# A helical minibinder against holo-ACP synthase

The site considered here on holo-ACP synthase is built from helices and loops, with aromatic, aliphatic and charged side chains close together. Its chemical problem is one of exchange: any group that a binder covers gives up contact with water, and the binder has to make that trade worthwhile while holding its own fold.

The target sequence is: MVTVQATRLLPAESERKPSMGAAGRAVPGLPAIGIDLLYLDELDALLRRPWFLGYVYAEAELSYARTLSSERRRDFLAGRFAVKEAVLKVLDCGLFGEVLPRHIEVHRAASGRPDLRLTGSAQRRSAALGLAHIAVTLTHKRDVALALALGHPEWSPTP

The starting minibinder, 70 residues long, is: MTEAEAARDGIADFLGNVRKQVREEGFESLSEEDALNLFALLIRLIGAPHLWPIAEAMTKQVFKELRAEQ

Predicted complex (target, then binder):
Amino acid sequence: MVTVQATRLLPAESERKPSMGAAGRAVPGLPAIGIDLLYLDELDALLRRPWFLGYVYAEAELSYARTLSSERRRDFLAGRFAVKEAVLKVLDCGLFGEVLPRHIEVHRAASGRPDLRLTGSAQRRSAALGLAHIAVTLTHKRDVALALALGHPEWSPTP
Amino acid sequence: MTEAEAARDGIADFLGNVRKQVREEGFESLSEEDALNLFALLIRLIGAPHLWPIAEAMTKQVFKELRAEQ
């Protein structure tokens, strides 16, 4: 299921500046997109390692994962990894960059759709890029997880 | 700041978890070779081969320090 906040596509009359590839520079007014495709069997060895889990996931995510059967836990954690990678691409960062992946929390909205909560370094990076909202979606098919993240710089009206 | 310098902090944080596991559960739970192999796998999965030299060096240094604690 795709979750997208309703928004304008691009600001009218802004100078065309690429939002992608402008690492280390503010990129105001343009949407950003990230996509990640993950083969689940390549992640299995890492998902069994506490040191990998502690780096990538917030404690709330790990606590929930522990309530799942081993197969469901693998799919859950792999899906979250793919979403985090897609969001990192929106933030123009790598897994070991300035944004810690555990600061990109993926929760479930009341609708059942994935809901993104940015904390710490992720929240600061999103603010620095002027992104008002990042929508995410995730799908699983057999041995593949596919994640899409869309960030957009929606202005809040003044009071 | 260079991309490698920015990655150093993330890699150090990641390796903090490795130190914790070895200190709590011993080298049998995670050998240097296993840690290097898994780190190399992760570097490949995220498409960041340019980070491998620093990740390798930092991992080896962590295990050197952990062995000195014995």
């Amino acid at each position: 299921m795709v979750t997208v906040q309703a928004t304008r596509l691009l600001p009218a009359e802004s100078e065309r500046k690429p939002s992608m590839g402008a690492a280390g520079r503010a990129v105001p007014g343009l949407p950003a997109i990230g996509i990640d495709l993950l083969y689940l069997d390549e992640l299995d060895a890492l998902l069994r390692r506490p040191w990998f889990l502690g780096y990538v996931y917030a404690e709330a995510e790990l606590s929930y994962a522990r309530t799942l059967s081993s197969e469901r836990r693998r799919d859950f954690l792999a899906g979250r990894f793919a979403v985090k990678e897609a969001v990192l691409k929106v933030l123009d960062c790598g897994l070991f960059g300035e944004v810690l992946p555990r600061h990109i929390e993926v929760h479930r909205a009341a609708s059942g759709r994935p809901d993104l909560r940015l904390t710490g370094s992720a929240q600061r990076r999103s603010a620095a890029l002027g992104l008002a909202h990042i929508a995410v979606t995730l799908t699983h098919k057999r041995d593949v997880a596919l994640a899409l993240a869309l960030g957009h710089p929606e202005w809040s009206p003044t009071p | 700041m260079t991309e490698a310098e920015a990655a150093r902090d993330g890699i150090a944080d990641f390796l903090g978890n490795v130190r914790k596991q070895v200190r709590e559960e011993g080298f049998e739970s995670l050998s240097e070779e296993d840690a290097l192999n898994l780190f190399a796998l992760l570097i490949r999965l995220i498409g960041a081969p340019h980070l491998w030299p620093i990740a390798e060096a930092m991992t080896k240094q962590v295990f050197k320090e952990l062995r000195a604690e014995q």

All structures and outcomes described here are computed, and none rests on a binding measurement. Each step makes one or more substitutions in the baseline, meaning the best design so far, and ranks the variant against it. Substitutions always refer to the binder.

## The binder's first two helices and their connecting loop

Step 1 makes N17->P in the first helix, and computed binding goes down. Neither the starting design nor the variant has a reliable placement on the target, so there are no contacts to compare. Proline lacks the backbone NH that a helix uses for hydrogen bonding, which makes a disturbed helix a plausible cause.

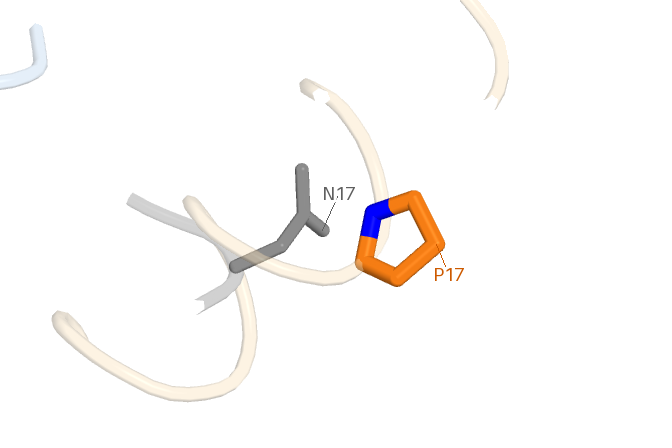
N17->P, with the old binder overlaid on the new pose, shows the old side chain in gray and the new in orange; target residues are blue in close-ups, though none is near enough to appear here. These views use one predicted model apiece and draw its polar contacts as dashes; the description keeps to bonds found in a majority of the models.

Step 2 combines G10->E + L30->W, in the first helix and the loop after it, and the pair is expected to hurt. It puts a carboxylate where there is no side chain and enlarges a leucine to an indole. The variant's position on the target is uncertain, and the loss cannot be assigned to either change.

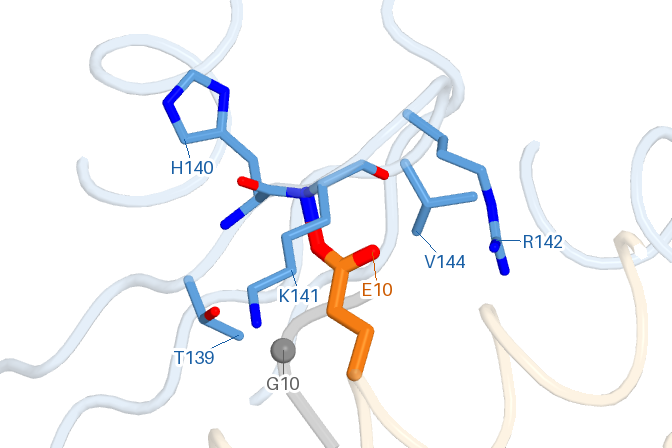
G10->E is overlaid in the new pose beside target T139, H140, K141, R142 and V144.

With I46->M in the second helix, step 3 gives a design that is less likely to bind, by the model. Methionine stays nonpolar but replaces a branched side chain with a longer, more flexible one. No dependable interface emerges to explain the result.

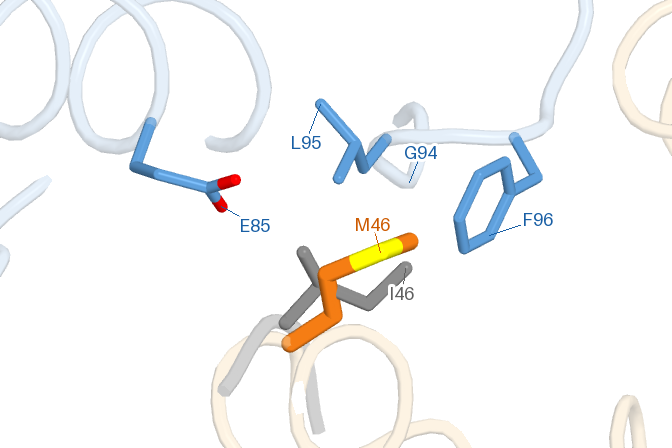
An overlay of I46->M appears with target E85, G94, L95 and F96.

In step 4, L42->W lowers computed binding. The position lies a turn earlier on the same helix, and tryptophan needs considerably more room than leucine. Crowding is conceivable, but the complex is too poorly defined to show it.

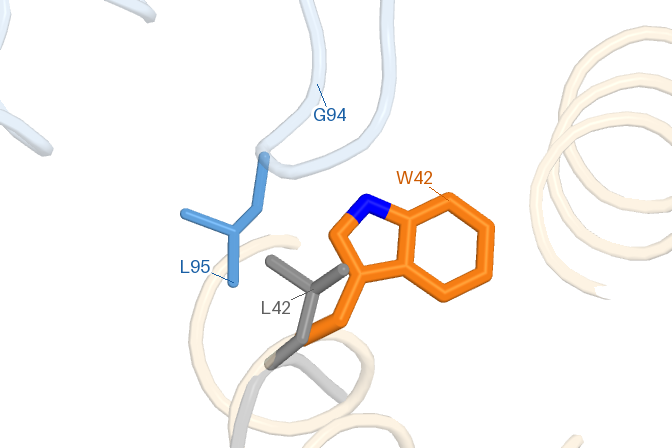
L42->W is shown near target G94 and L95, with the binders superposed.

Step 5, G10->F + V18->W, is expected to hurt. Both substitutions add large rings to the first helix, about two turns apart. Such rings can bury much nonpolar surface if a partner has room for them, but here they bring no settled binding mode.

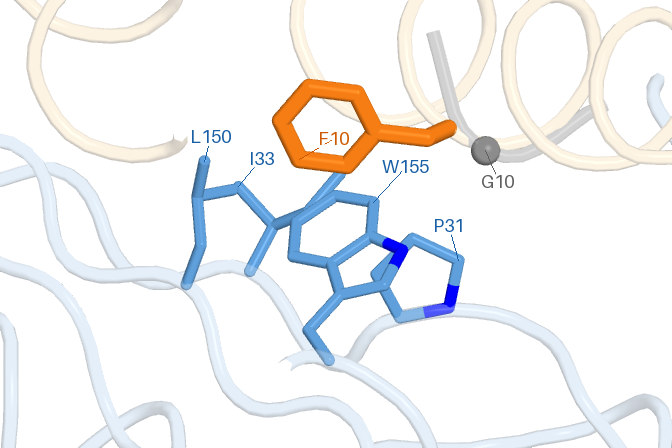
The overlay for G10->F includes target P31, I33, L150 and W155.

Step 6 pairs G10->I + L41->Y, and computed binding falls. The first helix gains a branched hydrocarbon and the second a phenol, while the placement remains unresolved. Charged, aromatic and aliphatic replacements of binder G10 have now all appeared in poorer variants, though always alongside another substitution.

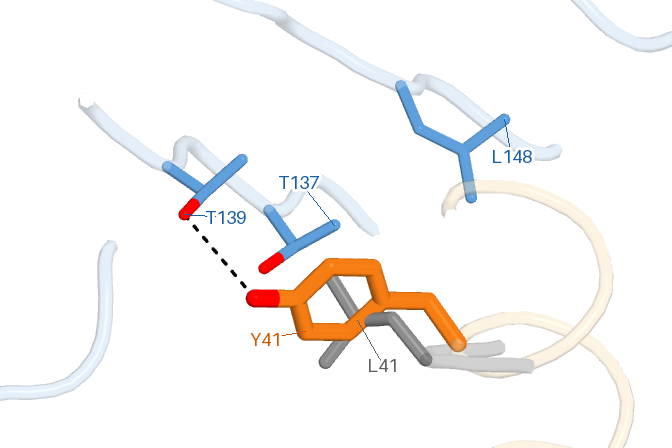
L41->Y is overlaid next to target T137, T139 and L148.

I11->F + V18->W, step 7, leaves the binder less likely to bind, by the model. Two branched aliphatic residues of the first helix become aromatic, and no contacts can be trusted. V18->W is shared with step 5, but it is never tested alone, so its own effect stays unknown.

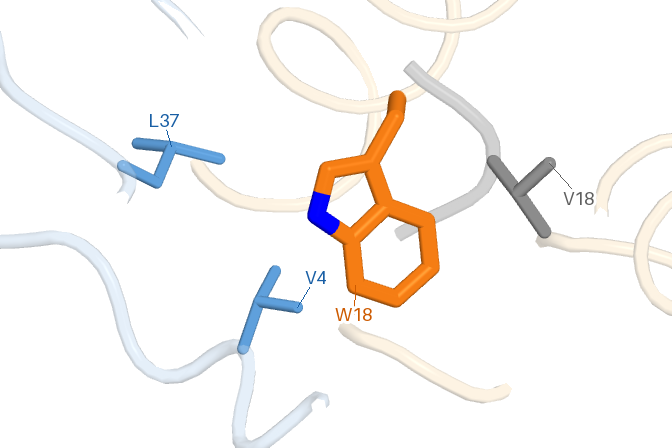
V18->W appears in superposition with target V4 and L37 nearby.

## Around position 14 of the binder's first helix

Step 8 makes F14->Y, which is expected to hurt. The ring is kept and gains a hydroxyl, a group that is costly to bury without a hydrogen-bond partner. Whether that cost applies here cannot be read from so uncertain a complex.

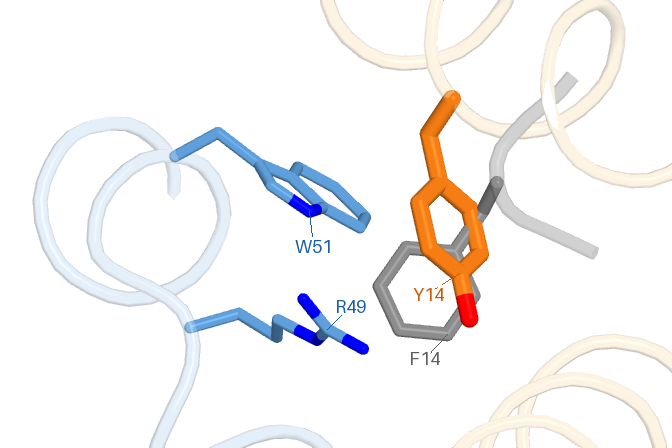
F14->Y is overlaid beside target R49 and W51.

For I11->V + F14->T, step 9, computed binding goes down. Both side chains shrink, and threonine brings a polar, β-branched group that is only modestly suited to a helix. Weaker packing within the binder is one possibility, since no clear interface is available to offer another.

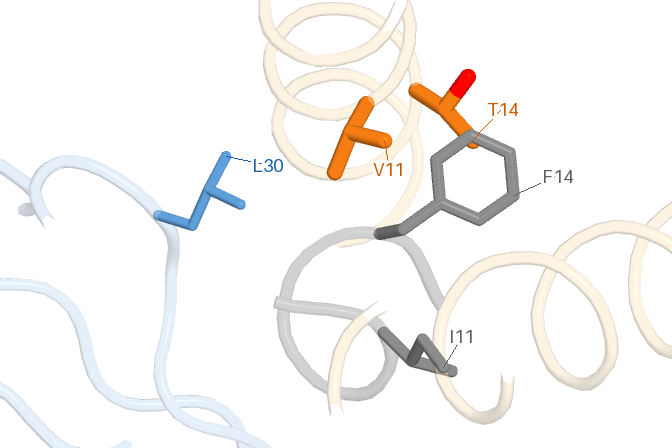
The superposed side chains of I11->V + F14->T are drawn with target L30.

Step 10 introduces D13->E + F14->A, and the model rates the variant less likely to bind. The acid grows by a methylene while its neighbor loses a phenyl ring. With the binder still lacking a definite position, contacts do not explain the decline.

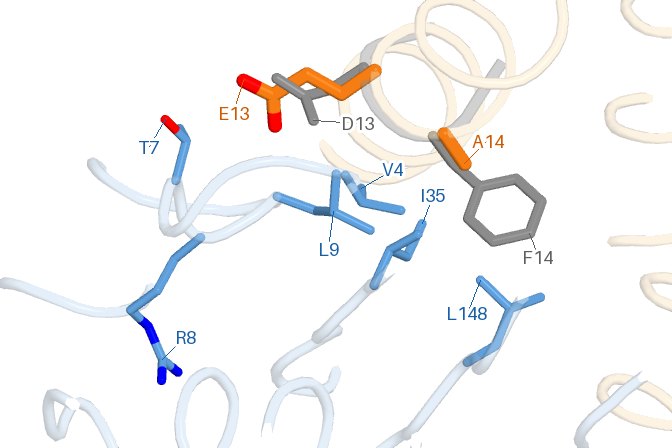
D13->E + F14->A is overlaid among target V4, T7, R8, L9, I35 and L148.

Step 11 takes F14->A alone, and computed binding drops. Removing the ring is therefore unfavorable in this background even without the longer acid, although no reliable geometry shows why. The starting design remains the baseline, with none of the substitutions so far carried forward.

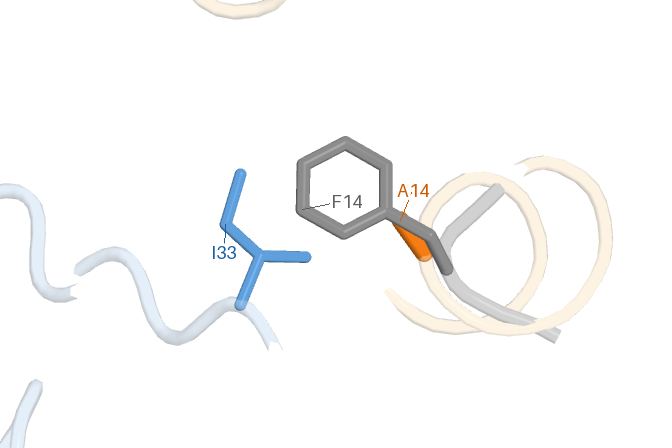
An overlay shows F14->A near target I33.

## The binder's second helix and the loop beyond it

Step 12 makes L38->D in the second helix, and computed binding rises sharply. With leucine the binder has no well-defined place on the target. With aspartate it has one, in which binder D38 lies against target R49 and W51 and forms a salt bridge with that arginine.

Target R49 sits in a loop just ahead of the helix bearing W51, so a positive charge stands beside a large aromatic surface. Leucine can offer that charge nothing, whereas a short carboxylate can pair with it. The likely inference is that this pairing favors one orientation of the binder in a way that nonpolar contact alone does not. L38->D enters the baseline.

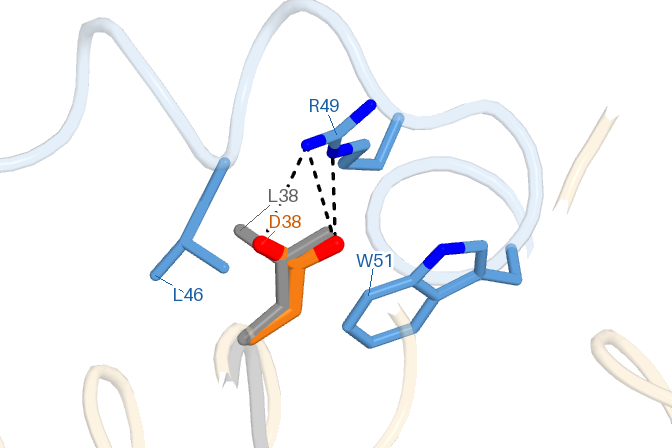
L38->D is shown with target L46, R49 and W51, the old binder superposed on the new pose.

Step 13, G47->M in the loop after the second helix, is expected to hurt a great deal. The glycine has no persistent contact with the target, and the methionine only grazes target T3. Elsewhere, binder D38 gains contact with target L46, while binder A7 loses target F96.

These small shifts hardly account for so large a loss. Glycine can adopt backbone angles that are strained for other residues, often at the end of a helix, so methionine may distort the turn. The baseline keeps G47.

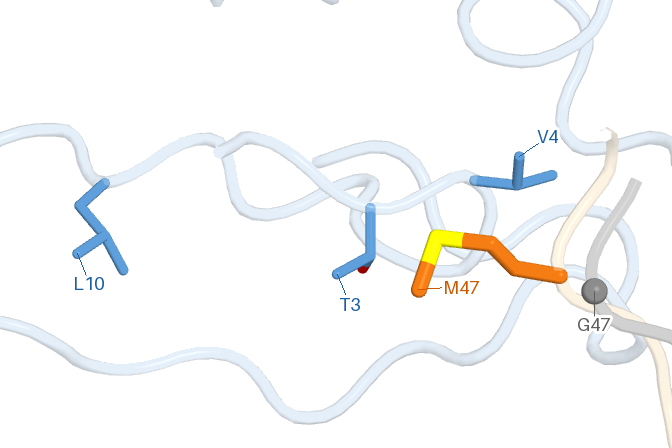
G47->M is drawn with target T3, V4 and L10.

## The target's aromatic side chains and their surroundings

In step 14, I11->V makes the design less likely to bind, by the model. Either side chain rests on F96, in a loop of the target, but valine is shorter by one carbon. Nearby, binder A6 picks up target G97 and binder A7 parts from F96. Isoleucine probably covers the phenyl ring more fully, an example of how a contact can persist while its fit worsens. I11 is retained.

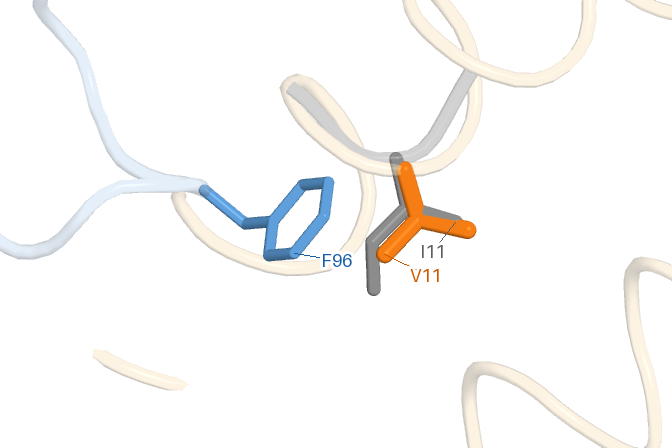
I11->V is shown beside target F96.

Step 15 joins L30->F + H50->S, in the first connecting loop and the third helix, and computed binding declines. Binder L30 touches target W51, and the phenylalanine reaches target R49 as well. Position 50 of the binder makes no lasting target contact as either histidine or serine. Meanwhile, binder N17 loses its contact with target G54.

The larger ring may nudge the first helix out of place, or serine may support the third helix less well, and the paired change cannot distinguish these possibilities. Neither substitution is kept.

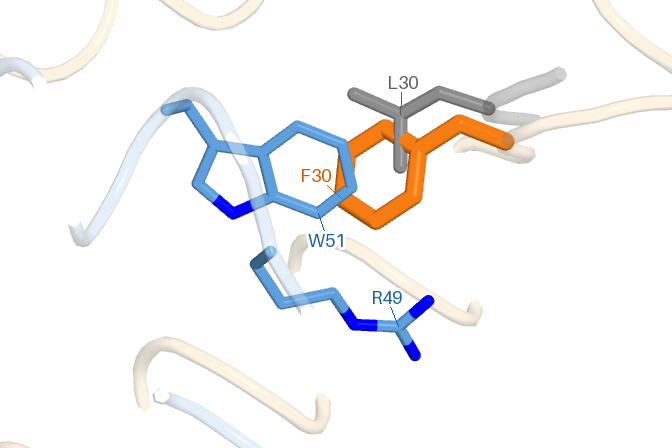
L30->F appears with target R49 and W51.

D9->I + N17->H, both in the first helix, make up step 16, and by the model the design is far more likely to bind. Binder D9 has no regular partner on the target, whereas isoleucine lies against target E98. Binder N17 already meets target W51 and G54. Histidine keeps these contacts, extends to target Y55 and hydrogen-bonds to the backbone of G54. In addition, binder G10 gains a main-chain hydrogen bond with the backbone of target G97, while binder A7 loses touch with target F96.

Each substitution has a plausible contribution. Removing an acid near target E98 may relieve repulsion and let the helix settle against that loop. The imidazole, for its part, combines a flat face with polar nitrogens, which seems suited to a spot where aromatic rings border exposed backbone. The gain belongs to the pair, and both pass into the baseline.

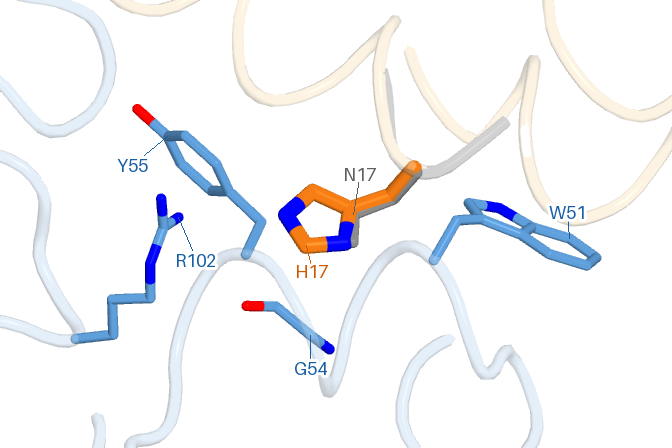
N17->H is drawn among target W51, G54, Y55 and R102.

Step 17 makes F14->A + L45->V, one in each of the first two helices, and computed binding goes up. Binder F14 contacts target W51, Y55 and F96, and alanine keeps W51 and Y55. Binder L45 contacts target E42, L43 and F81, and valine keeps the nonpolar L43 and F81 while leaving the glutamate. New contacts form elsewhere: binder Q21 meets target P50 and hydrogen-bonds to the backbone of target W51, and binder L30 reaches target R49.

Smaller side chains may allow the helices to seat differently, bringing these other residues into range. F14->A alone is expected to hurt in the starting design, so either its effect depends on the interface around it or L45->V outweighs it. No variant separates the two explanations, and both substitutions are carried forward.

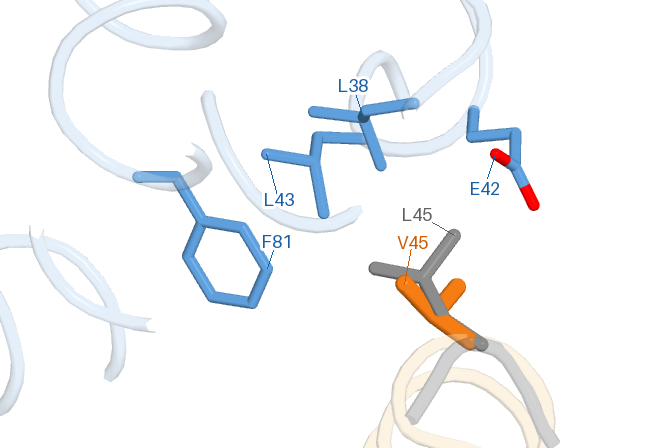
L45->V is overlaid in the new pose with target L38, E42, L43 and F81.

## The interface as a whole

The best design of the series is that of step 17, which carries D9->I + F14->A + N17->H + L38->D + L45->V. By the model it is far more likely to bind than the starting design, and its interface is predicted with confidence.

Its sequence is: MTEAEAARIGIADALGHVRKQVREEGFESLSEEDALNDFALLIRVIGAPHLWPIAEAMTKQVFKELRAEQ

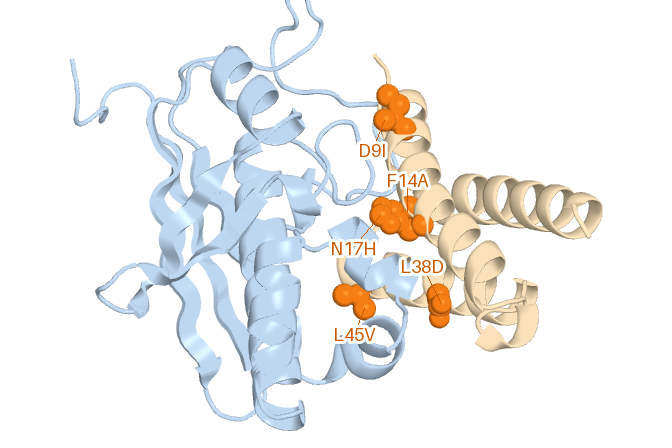
The whole final complex shows the target in pale blue and the binder in pale orange, with side chains that differ from the start as orange spheres.

The predictions favor, most clearly, an acid at binder position 38 facing target R49. This is the only gain traced to a single substitution. In the final model, binder D38 also hydrogen-bonds to target W51, and binder D34 joins it in pairing with the arginine. On the first helix, binder D13 forms a comparable salt bridge with target R102.

Beside these charges, the predictions favor nonpolar cover for the target's rings. Binder A14, V18, L30 and F39 gather around target W51, while binder I11, F39, L42, I46 and L51 surround target F96. Binder L41 and L42 cover target L46, and binder V45 meets target L43 and F81. Size appears to matter: isoleucine is preferred to valine at position 11, whereas the smaller alanine and valine are favored together at positions 14 and 45.

The favored design also engages the target's backbone, through binder G10 to G97, H17 to G54 and Q21 to W51. Histidine at position 17, which in the final model also hydrogen-bonds to target R102, is favored in combination with a nonpolar residue at position 9, opposite target E98.

The predictions argue against proline within the first helix and against methionine in place of the loop glycine at position 47. They also give no support to added aromatic bulk, since every variant that introduces phenylalanine, tyrosine or tryptophan ranks lower, although most of these carry paired changes or lack a defined placement. What they favor is a binder with acids facing the target's arginines, closely fitted nonpolar side chains over its rings, and hydrogen-bond partners for its exposed backbone.